# Nanobody substitutions at the surface of an HNH domain-containing protein

The nanobody covered a surface of the target, an HNH domain-containing protein, formed by a cysteine-bearing loop, neighbouring helices and a loop between them. This surface mixed hydrophobic side chains with charged ones and exposed backbone. All structures and outcomes here came from model predictions, and none from experiment.

Target sequence: MKSIIPGEDDKRCFICQKYGPEHVHHCLHGPYRWLADKYGLTVHLCVSCHMLLHDKGRYDRELEALAQEAFESKYSHEEFMQIFQKNWR

Starting nanobody sequence: QVQLQESGGGLVQAGGSLRLSCAASGTSSSIFAMGWYRQAPGKEREFVATILEDGGTNYADSVKGRFTISRDNAKNTVYLQMNSLKPEDTAVYYCAVLGLAPLFKRYWGQGTQVTVSS

Predicted complex (target, then binder):
Amino acid sequence: MKSIIPGEDDKRCFICQKYGPEHVHHCLHGPYRWLADKYGLTVHLCVSCHMLLHDKGRYDRELEALAQEAFESKYSHEEFMQIFQKNWR
Amino acid sequence: QVQLQESGGGLVQAGGSLRLSCAASGTSSSIFAMGWYRQAPGKEREFVATILEDGGTNYADSVKGRFTISRDNAKNTVYLQMNSLKPEDTAVYYCAVLGLAPLFKRYWGQGTQVTVSS
């Protein structure tokens, strides 16, 4: 599914806007990764930004919150809690 | 309501240096990434450098080794130290910030002219 994250597209890195990103980052992890894929809770990243996010995991909380906000903007908070059964906000 | 104030542009001879500054106000606790972009006449705006809240950096290949991005989180200010300037670096330089969750909204400055003469 195409991403529903505001400001995301497949032509520019979500973070630095450099043209030609090669990595898809799932904003939810582990058991929730397939739901992120299903509902388009993904962003495209260039190699450098992808490595920065993965090496330290420092922005996981921020991207998880972004994913929930994007989902709830399109669907609802109640629907998010029913499907994901967790709150990242 | 994020406001970006750019400064430091000007005219410089090839081989010279300039330091650009951009101060962000309005949502200082929400800034995830700060960066510099440039647009030369007749060309599209291109990425120059970005710095994340934790200090991680990314540079365009054309400026690696010559430009250094830094930020002062207490002042929500991003800097671009430009050394060994070339005529090809002539452009309007734009500051941009990416706000943190829940919105991840991007804001742009109005630009500052950098002109490098031979």
């Amino acid at each position: 599914m195409k991403s529903i994250i505001p400001g995301e597209d497949d032509k520019r890195c979500f973070i630095c806007q450099k043209y030609g990103p090669e990595h898809v980052h799932h904003c939810l992890h582990g058991p929730y990764r397939w739901l992120a894929d299903k509902y388009g809770l993904t962003v495209h990243l260039c190699v450098s930004c992808h490595m920065l996010l993965h090496d330290k995991g420092r922005y996981d909380r921020e991207l998880e919150a972004l994913a929930q906000e994007a989902f709830e903007s399109k669907y609802s908070h109640e629907e998010f809690m029913q499907i994901f059964q967790k709150n990242w906000r | 309501q994020v406001q970006l104030q750019e400064s430091g542009g000007g005219l410089v001879q090839a081989g010279g240096s300039l330091r650009l500054s951009c101060a962000a106000s309005g949502t200082s606790s929400s800034i995830f990434a700060m960066g510099w972009y440039r647009q030369a006449p007749g060309k599209e705006r291109e990425f120059v450098a970005t710095i994340l809240e934790d200090g991680g950096t990314n540079y365009a290949d054309s400026v690696k080794g010559r430009f250094t991005i830094s930020r002062d989180n207490a002042k929500n200010t991003v800097y671009l130290q430009m050394n060994s300037l070339k005529p090809e670096d002539t452009a309007v330089y734009y500051c941009a910030v990416l706000g943190l969750a829940p919105l991840f909204k991007r804001y742009w400055g109005q630009g500052t002219q950098v002109t490098v003469s031979s």

Numbering runs sequentially along each chain, without an antibody scheme. Substitutions were made in the binder, and each variant was compared with the parent, the best design up to that point.

## Asp54 to Ile

Asp54, in CDR2, formed a salt bridge with target Arg58. Its replacement by Ile was predicted to be neutral, and the parent was retained. Ile lay against target Lys56, Arg58 and Tyr59, so added packing may have offset the lost charge pair.

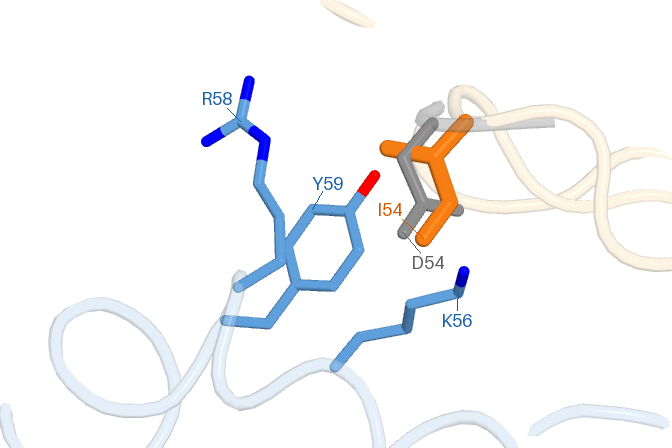
Asp54 to Ile near target Lys56, Arg58 and Tyr59, with the old side chain gray, the new one orange and target residues blue. Throughout, dashed lines are the polar contacts of just the one model drawn; the text counts only contacts that most of the models share.

## Leu98 to Tyr and Ala101 to Asn

In CDR3, Leu98 rested on target Ile15, while Ala101 had no consistent contact. Changing them to Tyr and Asn was predicted to be severely damaging. The variant could not be placed reliably. Tyr may have crowded Ile15, but neither substitution was tested alone.

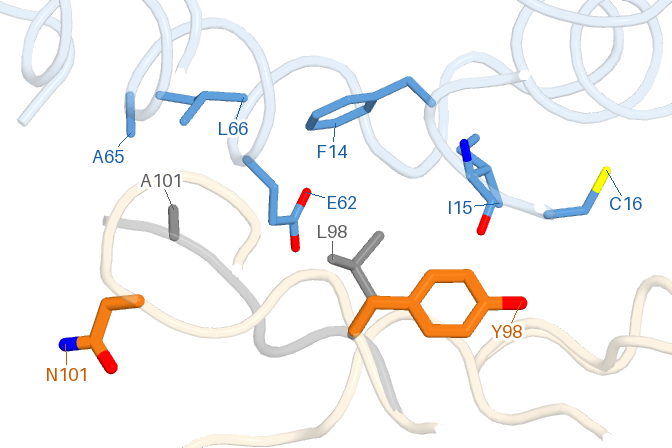
Leu98 to Tyr and Ala101 to Asn, overlaid on the parent's pose near target Phe14, Ile15 and Glu62.

## Asn58 to Met

Asn58, in CDR2, hydrogen-bonded to target Ser48. With Met there, the modelled interface deteriorated. Met touched target Cys16, Ser48 and Cys49 but made no hydrogen bond, suggesting that this site suited a polar side chain.

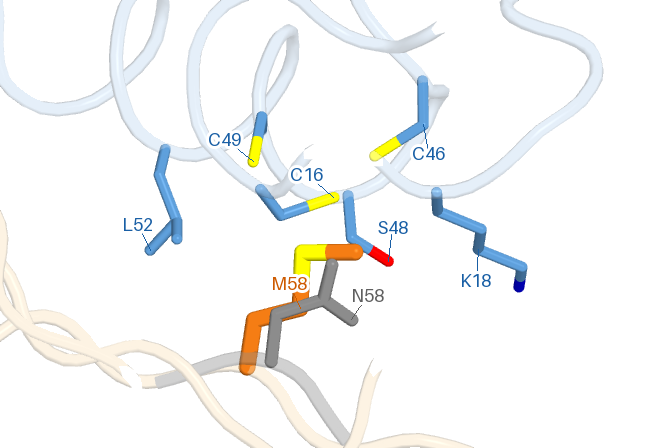
Asn58 to Met near target Cys16, Ser48 and Cys49.

## Ser30 to Arg

Ser30, in CDR1, made no lasting contact with the target. Arg at this position was predicted to be beneficial, and the variant became the parent. The long, positive side chain reached target Glu62, forming a salt bridge that probably explained the gain.

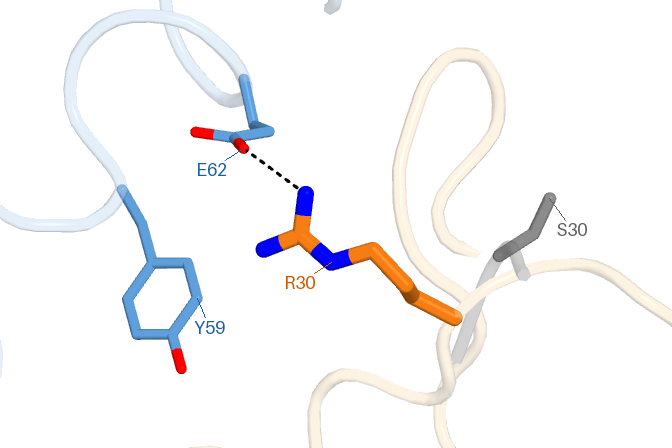
Ser30 to Arg near target Tyr59 and Glu62.

## Phe32 to Asn and Leu52 to Phe

Phe32, in CDR1, contacted target Ile15, Leu53 and Tyr59, and binder Leu52, in CDR2, met the target's own Leu52. When they became Asn and Phe respectively, the modelled interface deteriorated sharply. No dependable binding arrangement emerged. Polarity at 32, bulk at 52 or both may have disrupted this hydrophobic patch.

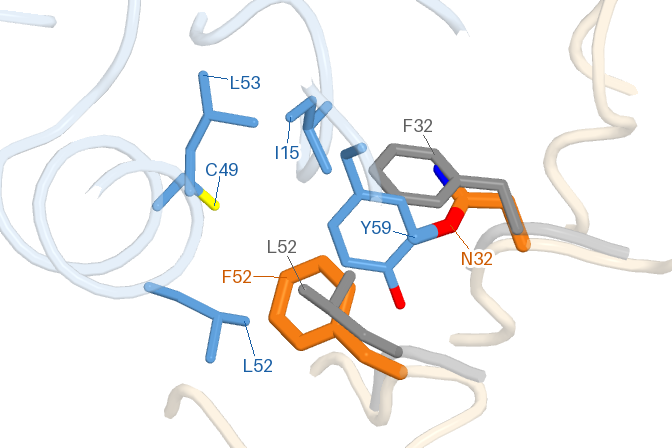
Phe32 to Asn and Leu52 to Phe near target Ile15, Leu52 and Tyr59.

## Thr50 to Asp

Thr50, in CDR2, sat against target Cys16. Asp was predicted to be strongly deleterious, and the binder's position became uncertain. Burying a carboxylate without a positive partner was a plausible cause.

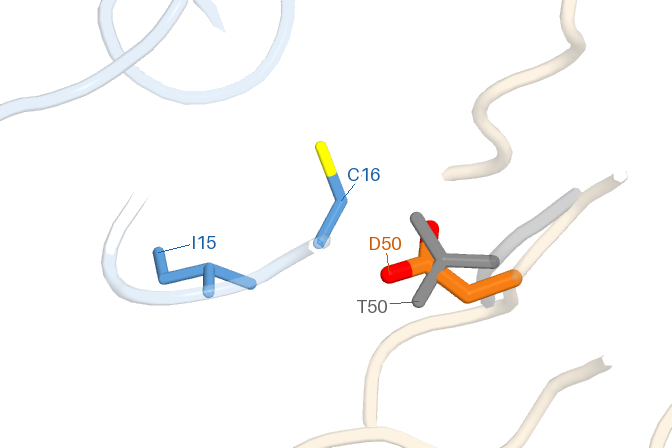
Thr50 to Asp, overlaid on the parent's pose near target Ile15 and Cys16.

## Leu103 to Pro

Leu103, in CDR3, only grazed target Leu66 and Glu69. Pro was predicted to be tolerated but was not carried forward. Its contacts were equally light, suggesting that this parent depended little on that side chain.

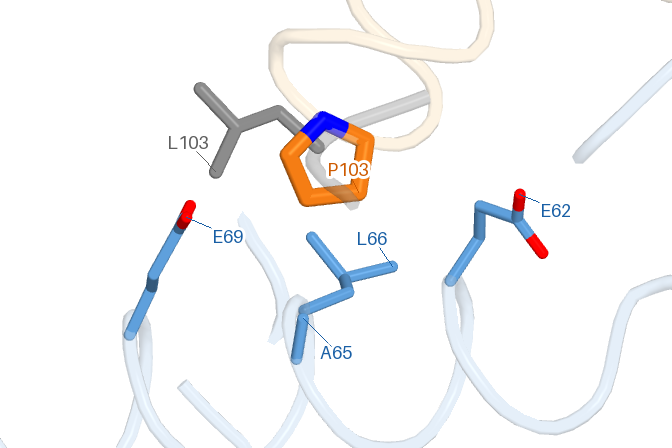
Leu103 to Pro near target Leu66 and Glu69, with the parent overlaid on the variant's pose.

## Phe32 to Leu and Phe104 to Tyr

Phe32 touched target Ile15, Leu53 and Tyr59, while Phe104, in CDR3, nestled among target Phe14, Glu62, Leu63 and Leu66. Substituting Leu and Tyr, respectively, was predicted to be deleterious. Leu32 retained only Tyr59, and Tyr104 only Phe14 and Leu63. Packing thinned at both sites, so this variant alone could not show which mattered.

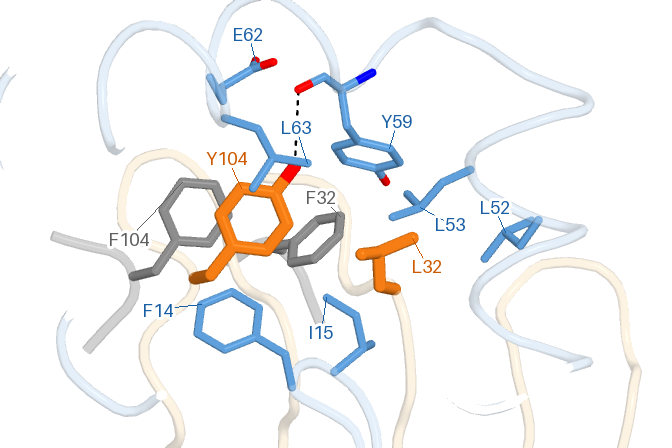
Phe32 to Leu and Phe104 to Tyr near target Phe14, Tyr59 and Leu63.

## Leu52 to Thr

Binder Leu52 leaned on target Leu52. With Thr in its place, the modelled interface deteriorated markedly. Thr merely brushed target Leu52 and Tyr59, and a hydrogen bond from the binder's Asp54 backbone to Tyr59 disappeared. The shorter, more polar residue probably underfilled a hydrophobic site.

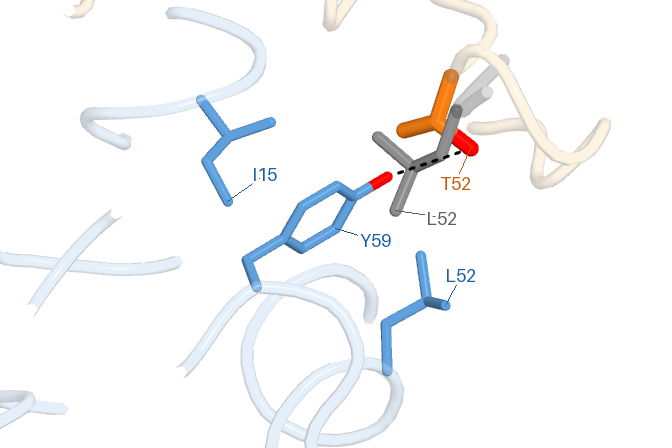
Leu52 to Thr near target Ile15, Leu52 and Tyr59.

## Phe104 to Tyr and Arg106 to Lys

Phe104 lay between target Phe14 and the helix bearing Leu63 and Leu66. Arg106, also in CDR3, hydrogen-bonded to the backbone of target Phe14 and Ile15 and touched Gln17. The change to Tyr104 and Lys106 was predicted to be highly damaging, leaving no trustworthy model of the complex. Tyr added a hydroxyl to a largely nonpolar site, and Lys lacked arginine's broad hydrogen-bonding group. Either could have contributed.

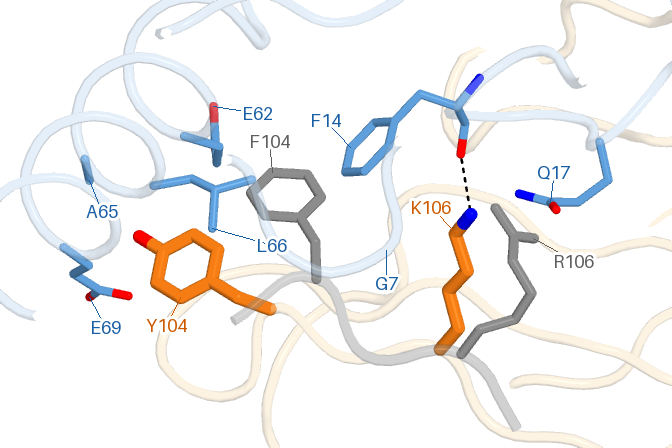
Phe104 to Tyr and Arg106 to Lys near target Phe14, Gln17 and Leu66.

## Phe32 to Leu

Phe32, which contacted target Ile15, Leu53 and Tyr59, was next changed to Leu alone. The modelled interface improved, and this variant became the parent. Leu32 kept only Tyr59 and the Asp54 backbone hydrogen bond was lost, but binder Leu98 regained contact with target Ile15. The smaller hydrophobic residue may have let the loops settle better. The result also implicated Tyr104 in the earlier decline with Leu32.

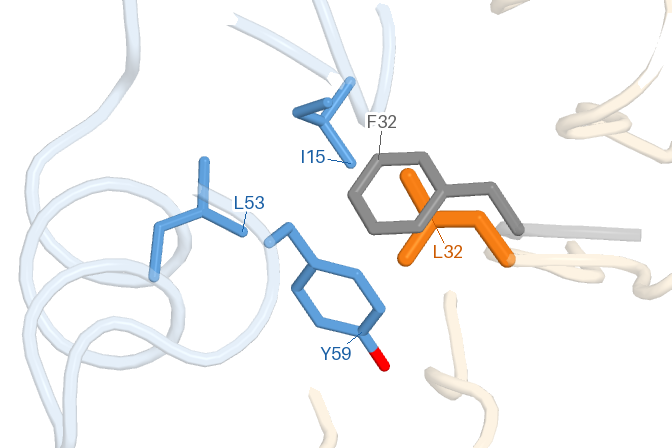
Phe32 to Leu near target Ile15, Leu53 and Tyr59.

## Asn58 to Asp

Asn58 was hydrogen-bonded to target Ser48. The switch to Asp was predicted to be neutral, so the parent stood. Asp instead formed a salt bridge with target Lys18, and binder Leu32 and Leu52 gained packing. However, binder Arg30 lost its bridge to target Glu62, which may have cancelled these gains.

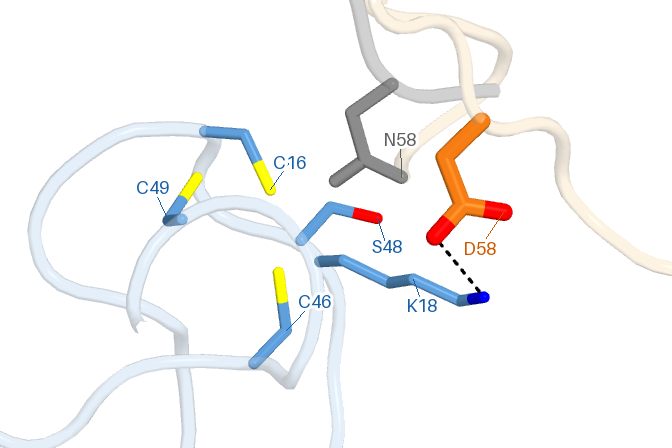
Asn58 to Asp near target Lys18 and Ser48.

## Asn58 to Asp and Leu100 to Pro

Asn58 contacted target Ser48, and Leu100, in CDR3, lay against target Tyr59 and Glu62. Combining Asp58 with Pro100 was predicted to be very deleterious, and no credible placement was found. Because Asp58 alone was tolerated, Pro100 was the likelier cause, perhaps by removing packing and constraining the loop.

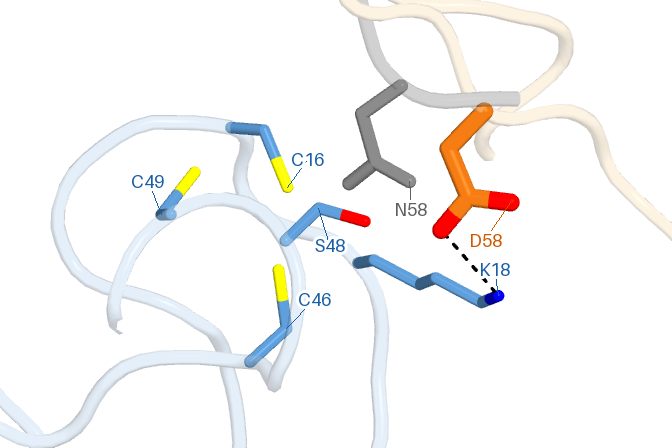
Asn58 to Asp near target Cys16, Lys18 and Ser48.

## Leu52 to Trp

Binder Leu52, in contact with target Leu52, was replaced by Trp. The modelled interface deteriorated steeply. Trp reached target Ile15, Cys49, Leu52, Leu53, Arg58 and Tyr59. Despite some new contacts elsewhere, binder Leu98 and Arg106 lost their interactions with Ile15, and Leu100 left Tyr59. The large ring probably displaced CDR3. Together with the Thr result, this suggested a narrow size preference.

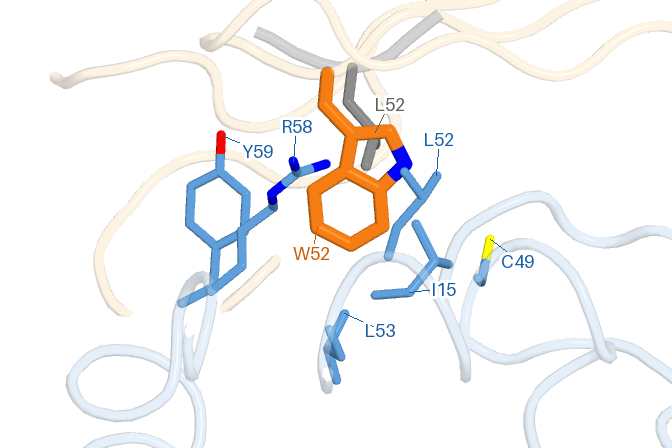
Leu52 to Trp near target Ile15, Leu52, Arg58 and Tyr59.

## Ala33 to Leu and Asn58 to Asp

Ala33, in CDR1, scarcely reached target Ile15, and Asn58 bonded to target Ser48. Leu33 together with Asp58 was predicted to be advantageous, and the variant became the parent. Leu33 packed against target Ile15 and Cys16, while binder Thr50 lost contact with Cys16. Asp58 paired with target Lys18. Since Asp58 alone had been neutral, better hydrophobic filling by Leu33 probably drove the gain, possibly in concert with Asp58.

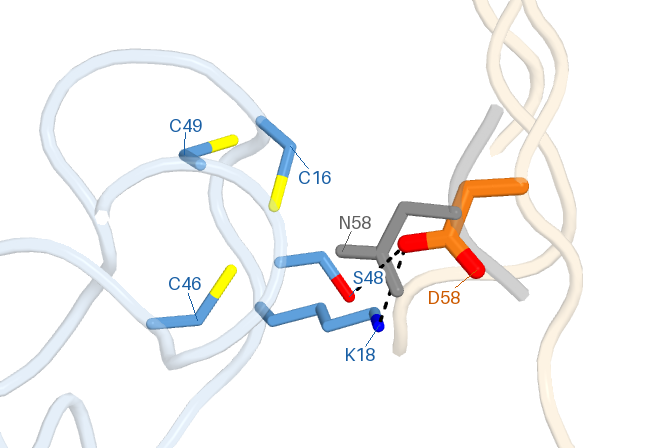
Asn58 to Asp beside target Cys16, Lys18 and Ser48.

## Arg106 to Thr

Arg106 hydrogen-bonded to the backbone of target Phe14 and Ile15 and touched Gln17. Thr was predicted to be severely damaging. It kept only the Gln17 contact, apparently being too short to reach the backbone. New contacts, including a backbone hydrogen bond between binder Gly99 and target Ile15, did not compensate, and binder Arg30 and Leu33 lost Glu62 and Ile15 respectively.

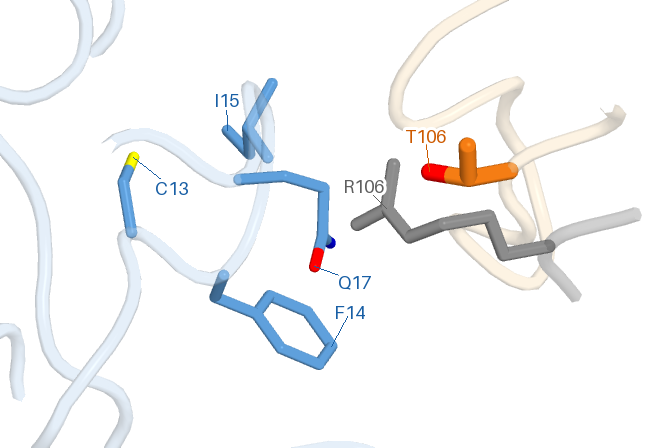
Arg106 to Thr near target Phe14, Ile15 and Gln17.

## The resulting design

The best design carried Ser30 to Arg, Phe32 to Leu, Ala33 to Leu and Asn58 to Asp. Its modelled interface was much better than the starting one, although it was predicted with only moderate confidence.

Final nanobody sequence: QVQLQESGGGLVQAGGSLRLSCAASGTSSRILLMGWYRQAPGKEREFVATILEDGGTDYADSVKGRFTISRDNAKNTVYLQMNSLKPEDTAVYYCAVLGLAPLFKRYWGQGTQVTVSS

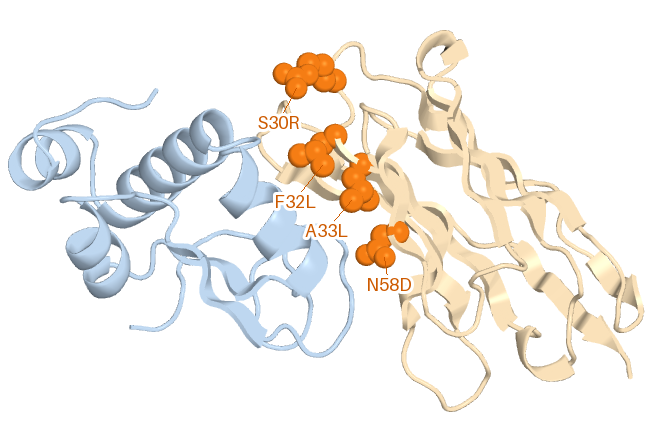
The final complex, with the target pale blue, the binder pale orange and side chains that differ from the start as orange spheres.

## What the predictions favored for this target

The predictions favored close-fitting hydrophobic side chains around target Ile15, Cys16, Leu52 and Tyr59, supplied by leucines at binder positions 32, 33, 52, 98 and 100. They also favored Phe104 against target Phe14, Leu63 and Leu66, and Arg106 bonding to the backbone of the target's cysteine-bearing loop.

Charge pairs surrounded this core. Binder Arg30, opposite target Glu62, was predicted to be beneficial. The bridge from binder Asp58 to target Lys18 was neutral alone, and that from binder Asp54 to target Arg58 was replaceable.

The predictions disfavored Thr or Trp at binder position 52, Asp at 50, Met at 58, Thr at 106, and probably Pro at 100 and Tyr at 104. Overall, they favored preserving the fit of the core over simply adding contacts.